Engineering a Nanobody Against an HNH Endonuclease Motif Protein

The target was an HNH endonuclease signature motif containing protein from Heyndrickxia oleronia, or possibly one domain of it: MRLFKVNGVDMYKCESCGTLFEFDHRSKIAVCVSCRPVITPQMKLVNKFRELNAEYIEELAQARIDKSLFSNQKRRARLANVIDSYTAEQWEFCKRYFNYRCAYCGKYGKLTQDHVKPLSKGGNNTVDNIVPACRSCNCAKHDNELTFWYRNRPFYSPERESKIIEYLTLVASSD

The starting binder was a nanobody (VHH): DVQLQASGGGSVQAGGSLRLSCVASQNLDSGYVLGWYRQVPGSQRERVALIHDGIALYAGSVEGRFTISRDNAKNSIYLQMNNLKPEDSAVYYCRAIQDDSYWGQGTQVTVSS

In silico complex, binder last:
């Protein structure tokens, strides 16, 4: 568990001496440099395998999120009586198109499916109505109209807005 | 400006196969979205397949039968069309998209019953 954010950098408190040091998401080492044992060649090999496993674990975490998202969105679409045709393949294309970043704030992280026109407002669960969004942006948008909500964000980007419009036009069934 | 040259169309019996090719006039980096569209007279162009950085998206009517692929060494995009049906008859256009959109001239596919 992360202890601190300092100027946007994840910092960890050394479990041995209490010194703050930058958290390495790959190695997850919990002690500062002066409290660490000497790193041998065999330990370097073990650390590389841990890095590969960490990436795999993050992929599994997104896959679990994606499974839950699809189950929930199908139920929500049925209850709202809107069209539901969104597929896992479409979602993977979507995430890749936005470089696995939130379409709104541009940050990496766990991605949710944001309905540009909310299901509560008659939006469909379809490829031409979904963009990837971090949980924070998705929750903050709620059921607001995209243009009003997004253009009032401190992280507003005309370039990212254009990318959203271009993407939704691209994946629509007719040109 | 990117120029696209489509080829490989022709006439085939239902159940048959064709492979469409599209050659780009210059190297297209991984930032391009590449695709195939089709159009019958009197209708709008229909998206058939897209590919972006190795990930493909298909229209529901062609999924499982068509495969889009890319050969970077040859600056080429392909559409392998299997188990063709008469309703697949159309002019097929390749497309390259980054900031601007570029279209090939089209190649006719005709599937007889």
């Amino acid at each position: 568990m992360r202890l601190f954010k300092v100027n946007g950098v994840d910092m960890y408190k050394c479990e041995s001496c209490g010194t703050l040091f930058e958290f390495d998401h790959r190695s997850k080492i919990a002690v500062c440099v002066s409290c660490r044992p000497v790193i041998t060649p065999q330990m370097k090999l073990v650390n590389k395998f841990r890095e590969l496993n960490a990436e795999y674990i993050e992929e599994l975490a997104q896959a679990r999120i994606d499974k839950s998202l699809f189950s929930n969105q199908k139920r929500r679409a049925r209850l709202a009586n809107v069209i539901d045709s969104y597929t896992a393949e479409q979602w993977e294309f979507c995430k890749r198109y936005f470089n696995y970043r939130c379409a709104y704030c541009g940050k990496y992280g766990k991605l949710t499916q944001d309905h540009v026109k909310p299901l509560s407002k008659g939006g469909n669960n379809t490829v031409d109505n979904i963009v990837p969004a971090c949980r924070s942006c998705n929750c903050a948008k709620h059921d607001n109209e995209l243009t009003f909500w997004y253009r009032n964000r401190p992280f507003y980007s005309p370039e990212r807005e254009s990318k959203i419009i271009e993407y939704l036009t691209l994946v629509a069934s007719s040109d | 400006d990117v120029q696209l040259q489509a080829s490989g169309g022709g006439s085939v019996q239902a159940g048959g196969s064709l492979r469409l090719s599209c050659v780009a006039s210059q190297n297209l980096d991984s930032g391009y979205v590449l695709g195939w569209y089709r159009q019958v007279p009197g209708s709008q162009r229909e998206r058939v397949a897209l590919i972006h950085d190795g990930i493909a998206l298909y229209a529901g009517s062609v999924e499982g039968r068509f495969t889009i692929s890319r050969d970077n060494a040859k600056n080429s995009i392909y559409l392998q069309m299997n188990n063709l049906k008469p309703e697949d008859s159309a002019v097929y256009y390749c497309r390259a998209i980054q900031d601007d959109s570029y279209w090939g001239q089209g190649t006719q596919v005709t599937v007889s019953s």

The site comprised target helix residues E89, Q90, E92, F93, R96, Y97, L170 and V171, with loop residues V127 and A172 to D175. Binder V33 in CDR1 and L50, H52, I55 and L57 in CDR2 covered a hydrophobic patch around target F93, Y97 and L170. Binder D53 and R95 formed salt bridges with target R96 and D175 respectively, while framework R47 hydrogen-bonded to the target's backbone near its C terminus. Numbering is sequential along each chain and follows no antibody scheme. All structures and binding outcomes here were predicted by computation, and none was measured.

The first variant carried L57→W, at a CDR2 leucine that lay against target Q90, F93 and V171. It ranked far worse than the starting design, which remained the baseline, the best design so far. The complex could not be modelled with confidence. Tryptophan may have been too bulky for the space between those target residues.

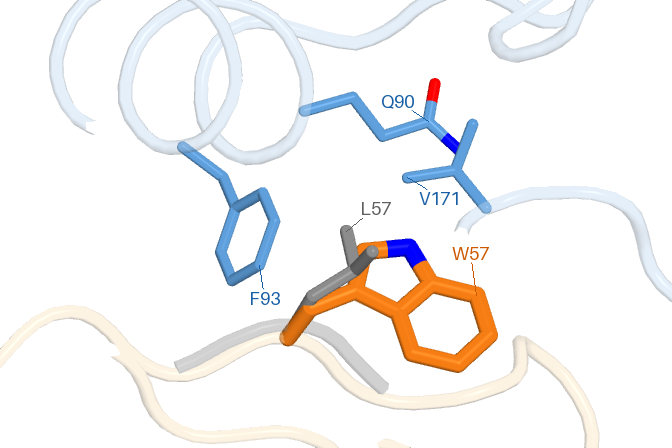
Binder L57→W is laid onto the baseline's pose near target Q90, F93 and V171, with the old side chain gray, the new one orange and target residues blue. Dashes in these pictures mark polar contacts in a single prediction; some don't hold up in repeat predictions, and the text doesn't count them.

The edit L57→N replaced the same leucine with a polar residue of similar size. This variant was predicted to bind far more weakly, and it gave no reliable placement either. An amide is a poor partner for target F93 and V171, so the two results suggested that the position needed both moderate size and hydrophobic character.

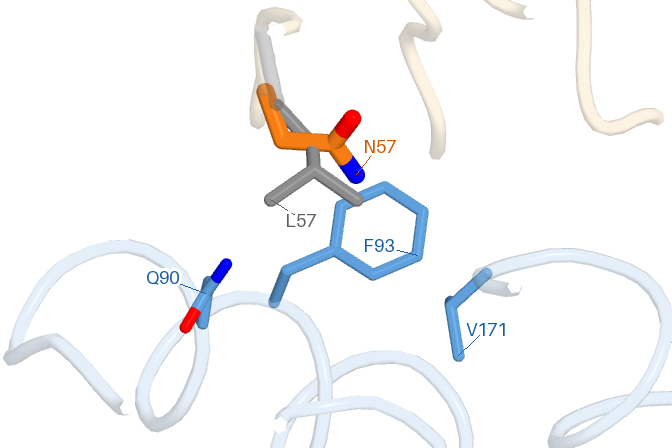
Binder L57→N is laid onto the baseline's pose beside target Q90, F93 and V171.

Binder I55, which rested against target E92, F93 and R96, was changed by I55→F. The variant ranked about the same, and the baseline was kept. Phenylalanine met the same target residues, so its ring apparently found room without adding anything useful.

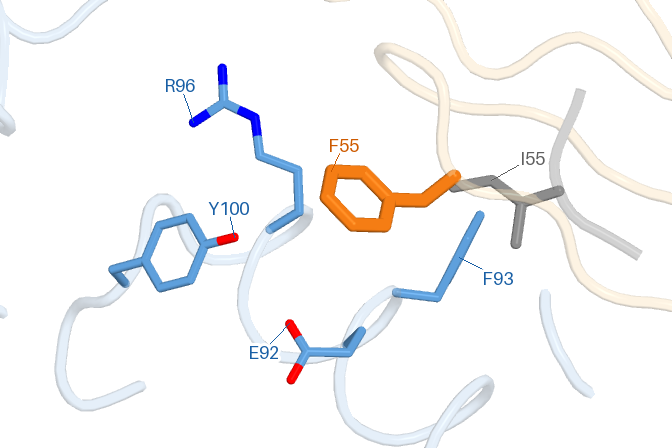
Binder I55→F is shown with target E92, F93, R96 and Y100.

The edit L50→R put a charged side chain where the binder's leucine had touched target F93 and L170. It was expected to reduce affinity sharply. No dependable structure emerged, but a likely cause was the cost of burying a long, charged residue against nonpolar surface.

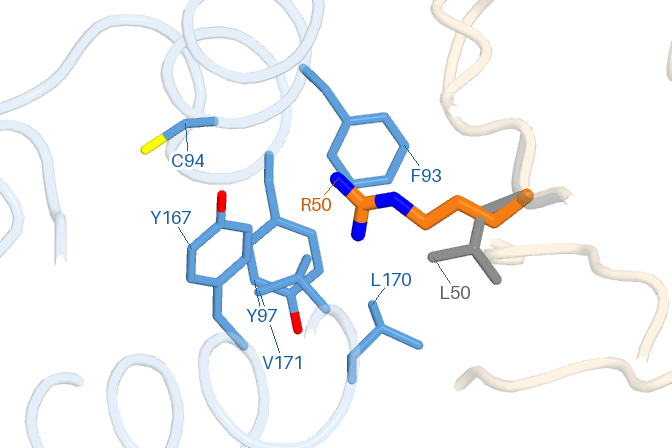
Binder L50→R is laid onto the baseline's pose among target F93, C94, Y97, Y167, L170 and V171.

In CDR3, I97→W enlarged a binder residue that only grazed target L170. Predicted binding was essentially unchanged, and the edit was not kept. The tryptophan did reach target Y97, E166 and L170, which showed that added contact need not improve a design's rank.

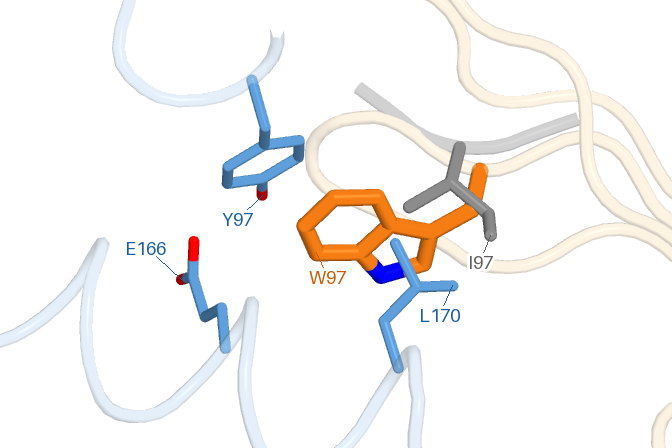
Binder I97→W is shown with target Y97, E166 and L170.

The edit A56→K altered a CDR2 alanine that had made only marginal contact with target F93. The variant was predicted to bind more tightly and became the baseline. The lysine just brushed target E89, with no salt bridge, so direct contacts did not explain the gain. Its positive charge may have suited this acidic edge, where binder E63 had lain close to target E89 in the starting design.

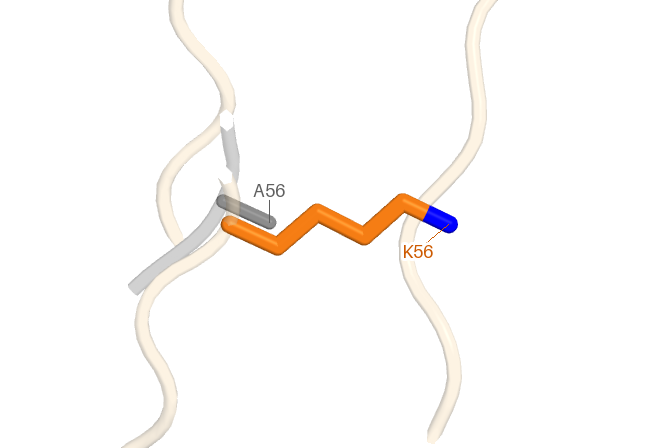
Binder A56→K is shown, with no target residue near enough to be drawn.

The edit K56→G then removed that side chain from the neighborhood of target E89. It ranked far worse, and K56 stayed. Glycine made only glancing contact with target F93, much as alanine had. Loss of the charge and greater flexibility in CDR2 were both plausible causes, though the contacts established neither.

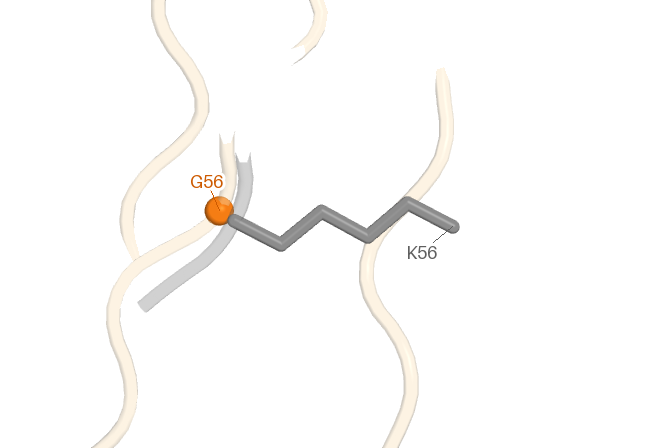
Binder K56→G is shown, with no target residue within drawing distance.

Binder D53 lay against target R96 and formed a salt bridge with it, and D53→Y exchanged it for a neutral aromatic residue. The edit was expected to hurt binding severely. The model could not place this variant reliably. Tyrosine can stack against arginine, but here that probably could not replace the charge pairing of a compact aspartate.

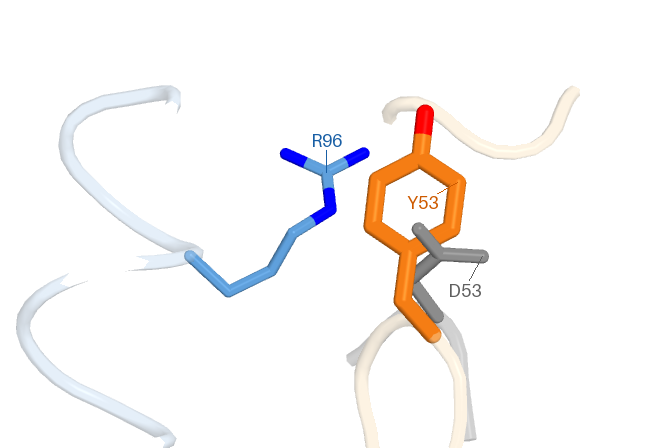
Binder D53→Y is laid onto the baseline's pose next to target R96.

The edit H52→R changed a CDR2 histidine nestled against target F93, R96 and Y97. The variant ranked far below the baseline. The nanobody adopted a different pose, with the arginine against target I165 and T169. A long, positive side chain may have been unable to occupy the original spot beside the equally positive target R96.

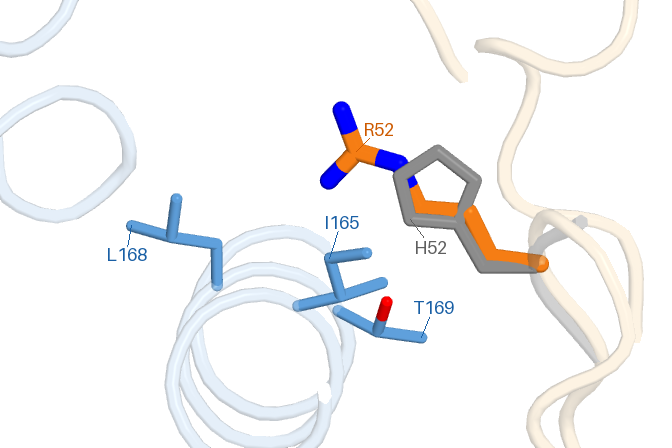
Binder H52→R is shown near target I165, L168 and T169, with the old binder laid onto the new pose.

With H52→W, the binder residue facing target F93, R96 and Y97 stayed aromatic but grew larger. Predicted binding was much weaker, and no trustworthy arrangement was found. Since arginine and tryptophan are both bigger than histidine, limited room could account for both results.

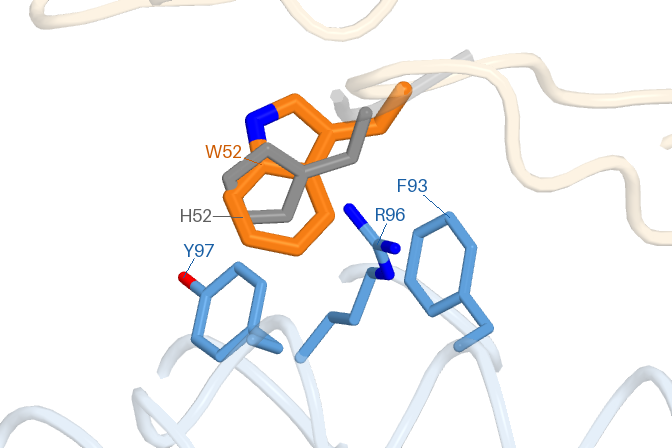
Binder H52→W is shown with target F93, R96 and Y97.

The edit L57→W was next made on the baseline containing K56, in which the leucine touched target Q90 and F93. It ranked far worse here too, again without a convincing model of the complex. The neighboring lysine had evidently done nothing to accommodate the larger ring system.

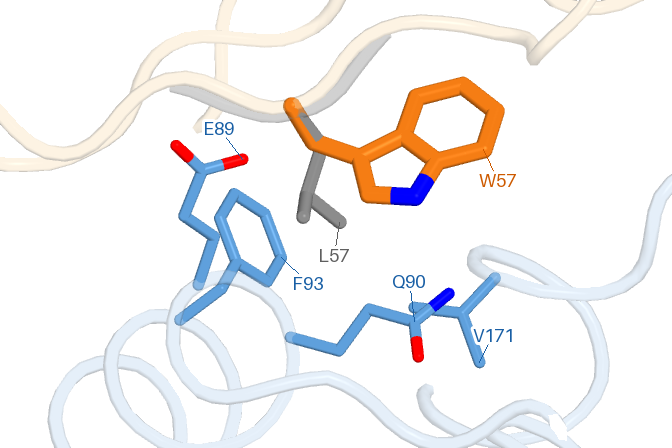
Binder L57→W is laid onto the baseline's pose near target E89, Q90, F93 and V171.

The edit I55→V trimmed one carbon from the binder side chain that met target E92, F93 and R96. It was expected to reduce affinity and was set aside. Valine kept the same partners, and binder L57 gained contact with target V171, so the contacts offered no clear reason for the decline.

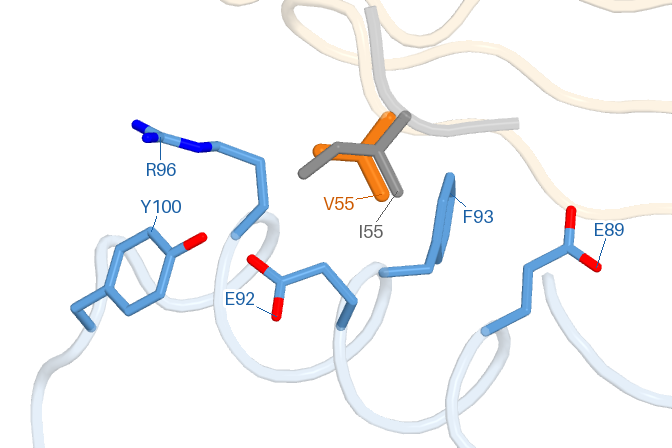
Binder I55→V is shown with target E89, E92, F93, R96 and Y100.

The edit I55→A cut the same isoleucine, still against target E92, F93 and R96, back to a methyl group. This variant ranked better and became the baseline, now carrying A55 and K56. Alanine touched target E92 and F93 but no longer R96. Meanwhile binder D53 gained a backbone hydrogen bond to R96, and binder L57 reached target V171. The small residue may have let the loop settle more favorably around R96. Size alone was no guide, however, since valine had ranked below isoleucine and phenylalanine level with it.

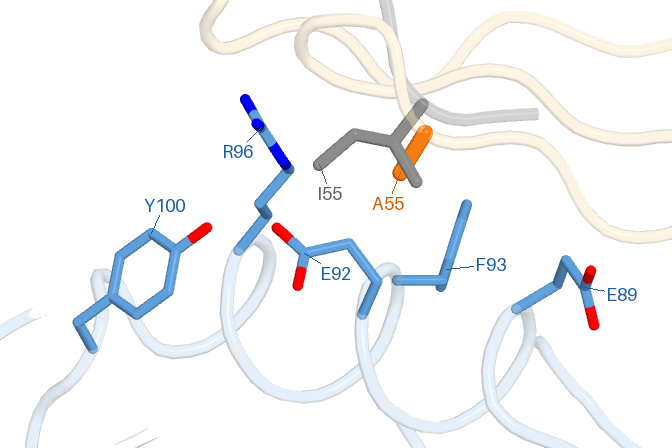
Binder I55→A is shown with target E89, E92, F93, R96 and Y100.

In CDR3, D100→G removed an acidic binder side chain that had no consistent contact with the target. The edit was expected neither to help nor to hurt, and it was not carried forward. Glycine made no lasting contact either, which suggested that the position contributed little to the interface.

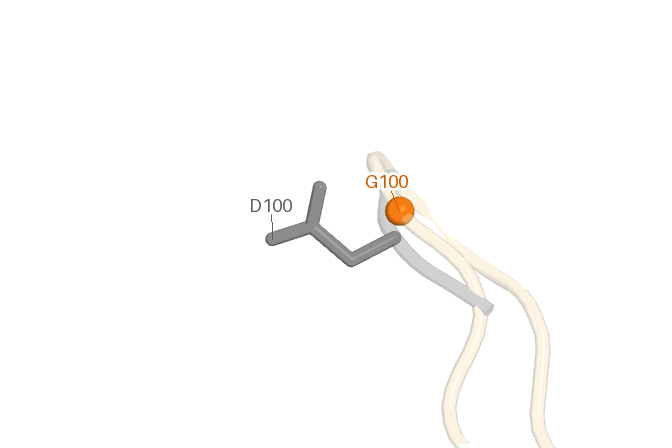
Binder D100→G is shown, with no target residue close enough to appear.

The edit D53→W replaced the binder aspartate that now held target R96 through close contact, a salt bridge and a backbone hydrogen bond. The variant was predicted to bind far more weakly. Tryptophan still leaned on R96, but both polar interactions were gone, as was the backbone hydrogen bond between binder R47 and target S173. As with tyrosine, aromatic surface seemed a poor substitute for the charge pair.

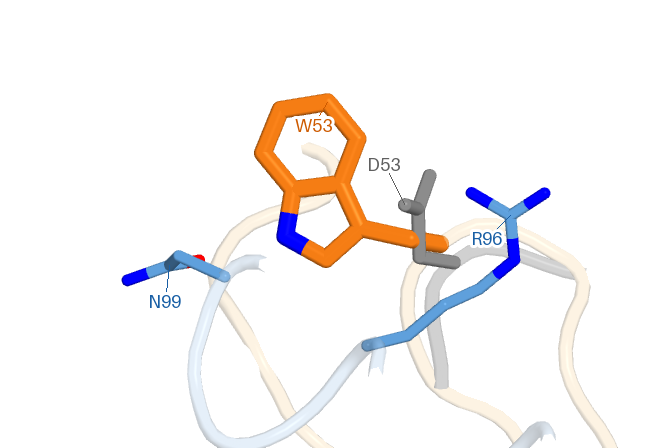
Binder D53→W is shown with target R96 and N99.

The edit A55→R lengthened the small binder residue lying against target E92 and F93. It ranked far worse, and the binder's placement was too uncertain to interpret. Although arginine might in principle have paired with target E92, it may instead have crowded and repelled target R96.

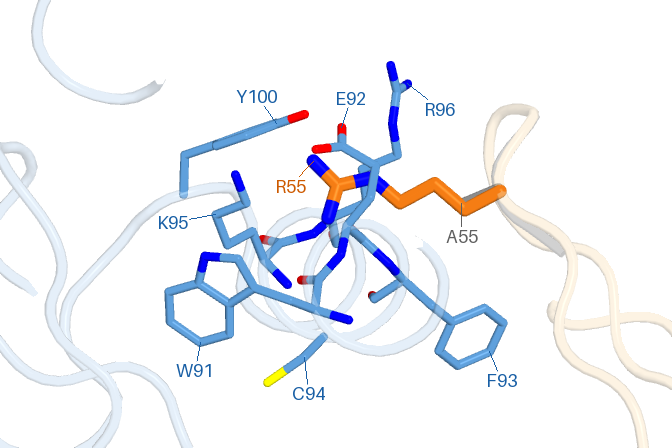
Binder A55→R is laid onto the baseline's pose near target residues including E92, F93, K95 and R96.

The edit D53→E kept the binder's negative charge opposite target R96 but extended the side chain by one methylene group. It was expected to hurt binding, and the aspartate was retained. Glutamate preserved the backbone hydrogen bond to R96 but lost the salt bridge and the close side-chain contact, and binder R47 lost its backbone bond to target S173. The position apparently needed aspartate's shorter reach as well as its charge.

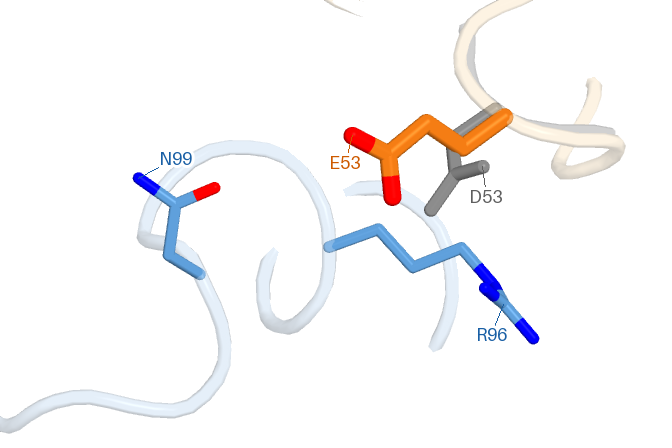
Binder D53→E is shown with target R96 and N99.

The edit A55→W put a large aromatic group in place of the binder methyl that touched target E92 and F93. Predicted affinity fell steeply, and the baseline stood. No reliable complex was obtained. Phenylalanine had been tolerated in place of isoleucine on an earlier baseline, but the broader indole may have exceeded the available room.

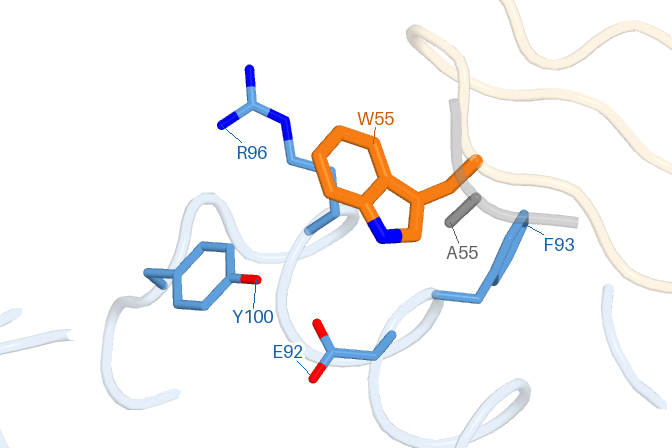
Binder A55→W is shown with target E92, F93, R96 and Y100.

The best design overall combined I55→A and A56→K: DVQLQASGGGSVQAGGSLRLSCVASQNLDSGYVLGWYRQVPGSQRERVALIHDGAKLYAGSVEGRFTISRDNAKNSIYLQMNNLKPEDSAVYYCRAIQDDSYWGQGTQVTVSS

It ranked far better than the starting nanobody, and its interface was predicted with moderate confidence.

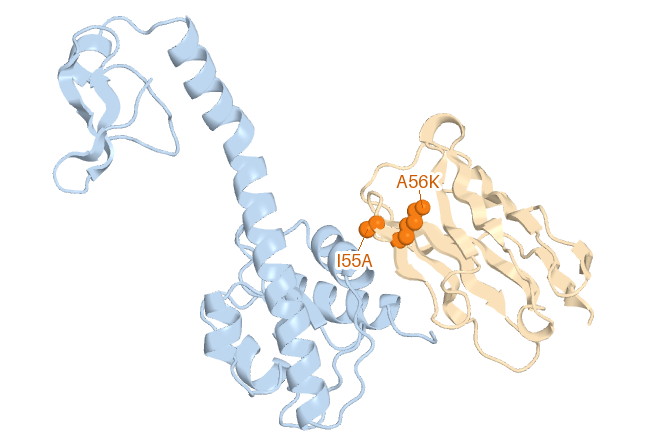
The whole final complex is shown with the target pale blue, the binder pale orange and the side chains from I55→A and A56→K as orange spheres.

Taken together, the predictions favored a binder whose CDR2 covered target F93 with side chains of modest size. Binder L50 met target F93 and L170, binder L57 met F93 and V171, and the compact ring of binder H52 fitted against F93, R96 and Y97. At binder position 53, aspartate was preferred for its salt bridge to target R96. Alanine ranked best of the residues tried at position 55, and lysine at position 56, perhaps because of its charge near target E89. Binder V33 lay against target Y97 and L170, and binder R47 hydrogen-bonded to the backbone of target V171 to S173, although neither position was varied.

The predictions argued against tryptophan at binder positions 52, 53, 55 and 57, arginine at 50, 52 and 55, and polar asparagine at 57. They also disfavored glycine at 56, tyrosine at 53, and even the conservative choices of glutamate at 53 and valine at 55. The CDR3 edits made little difference. What the models favored was a close hydrophobic fit around target F93 without added bulk, bordered by a short acidic side chain paired with target R96.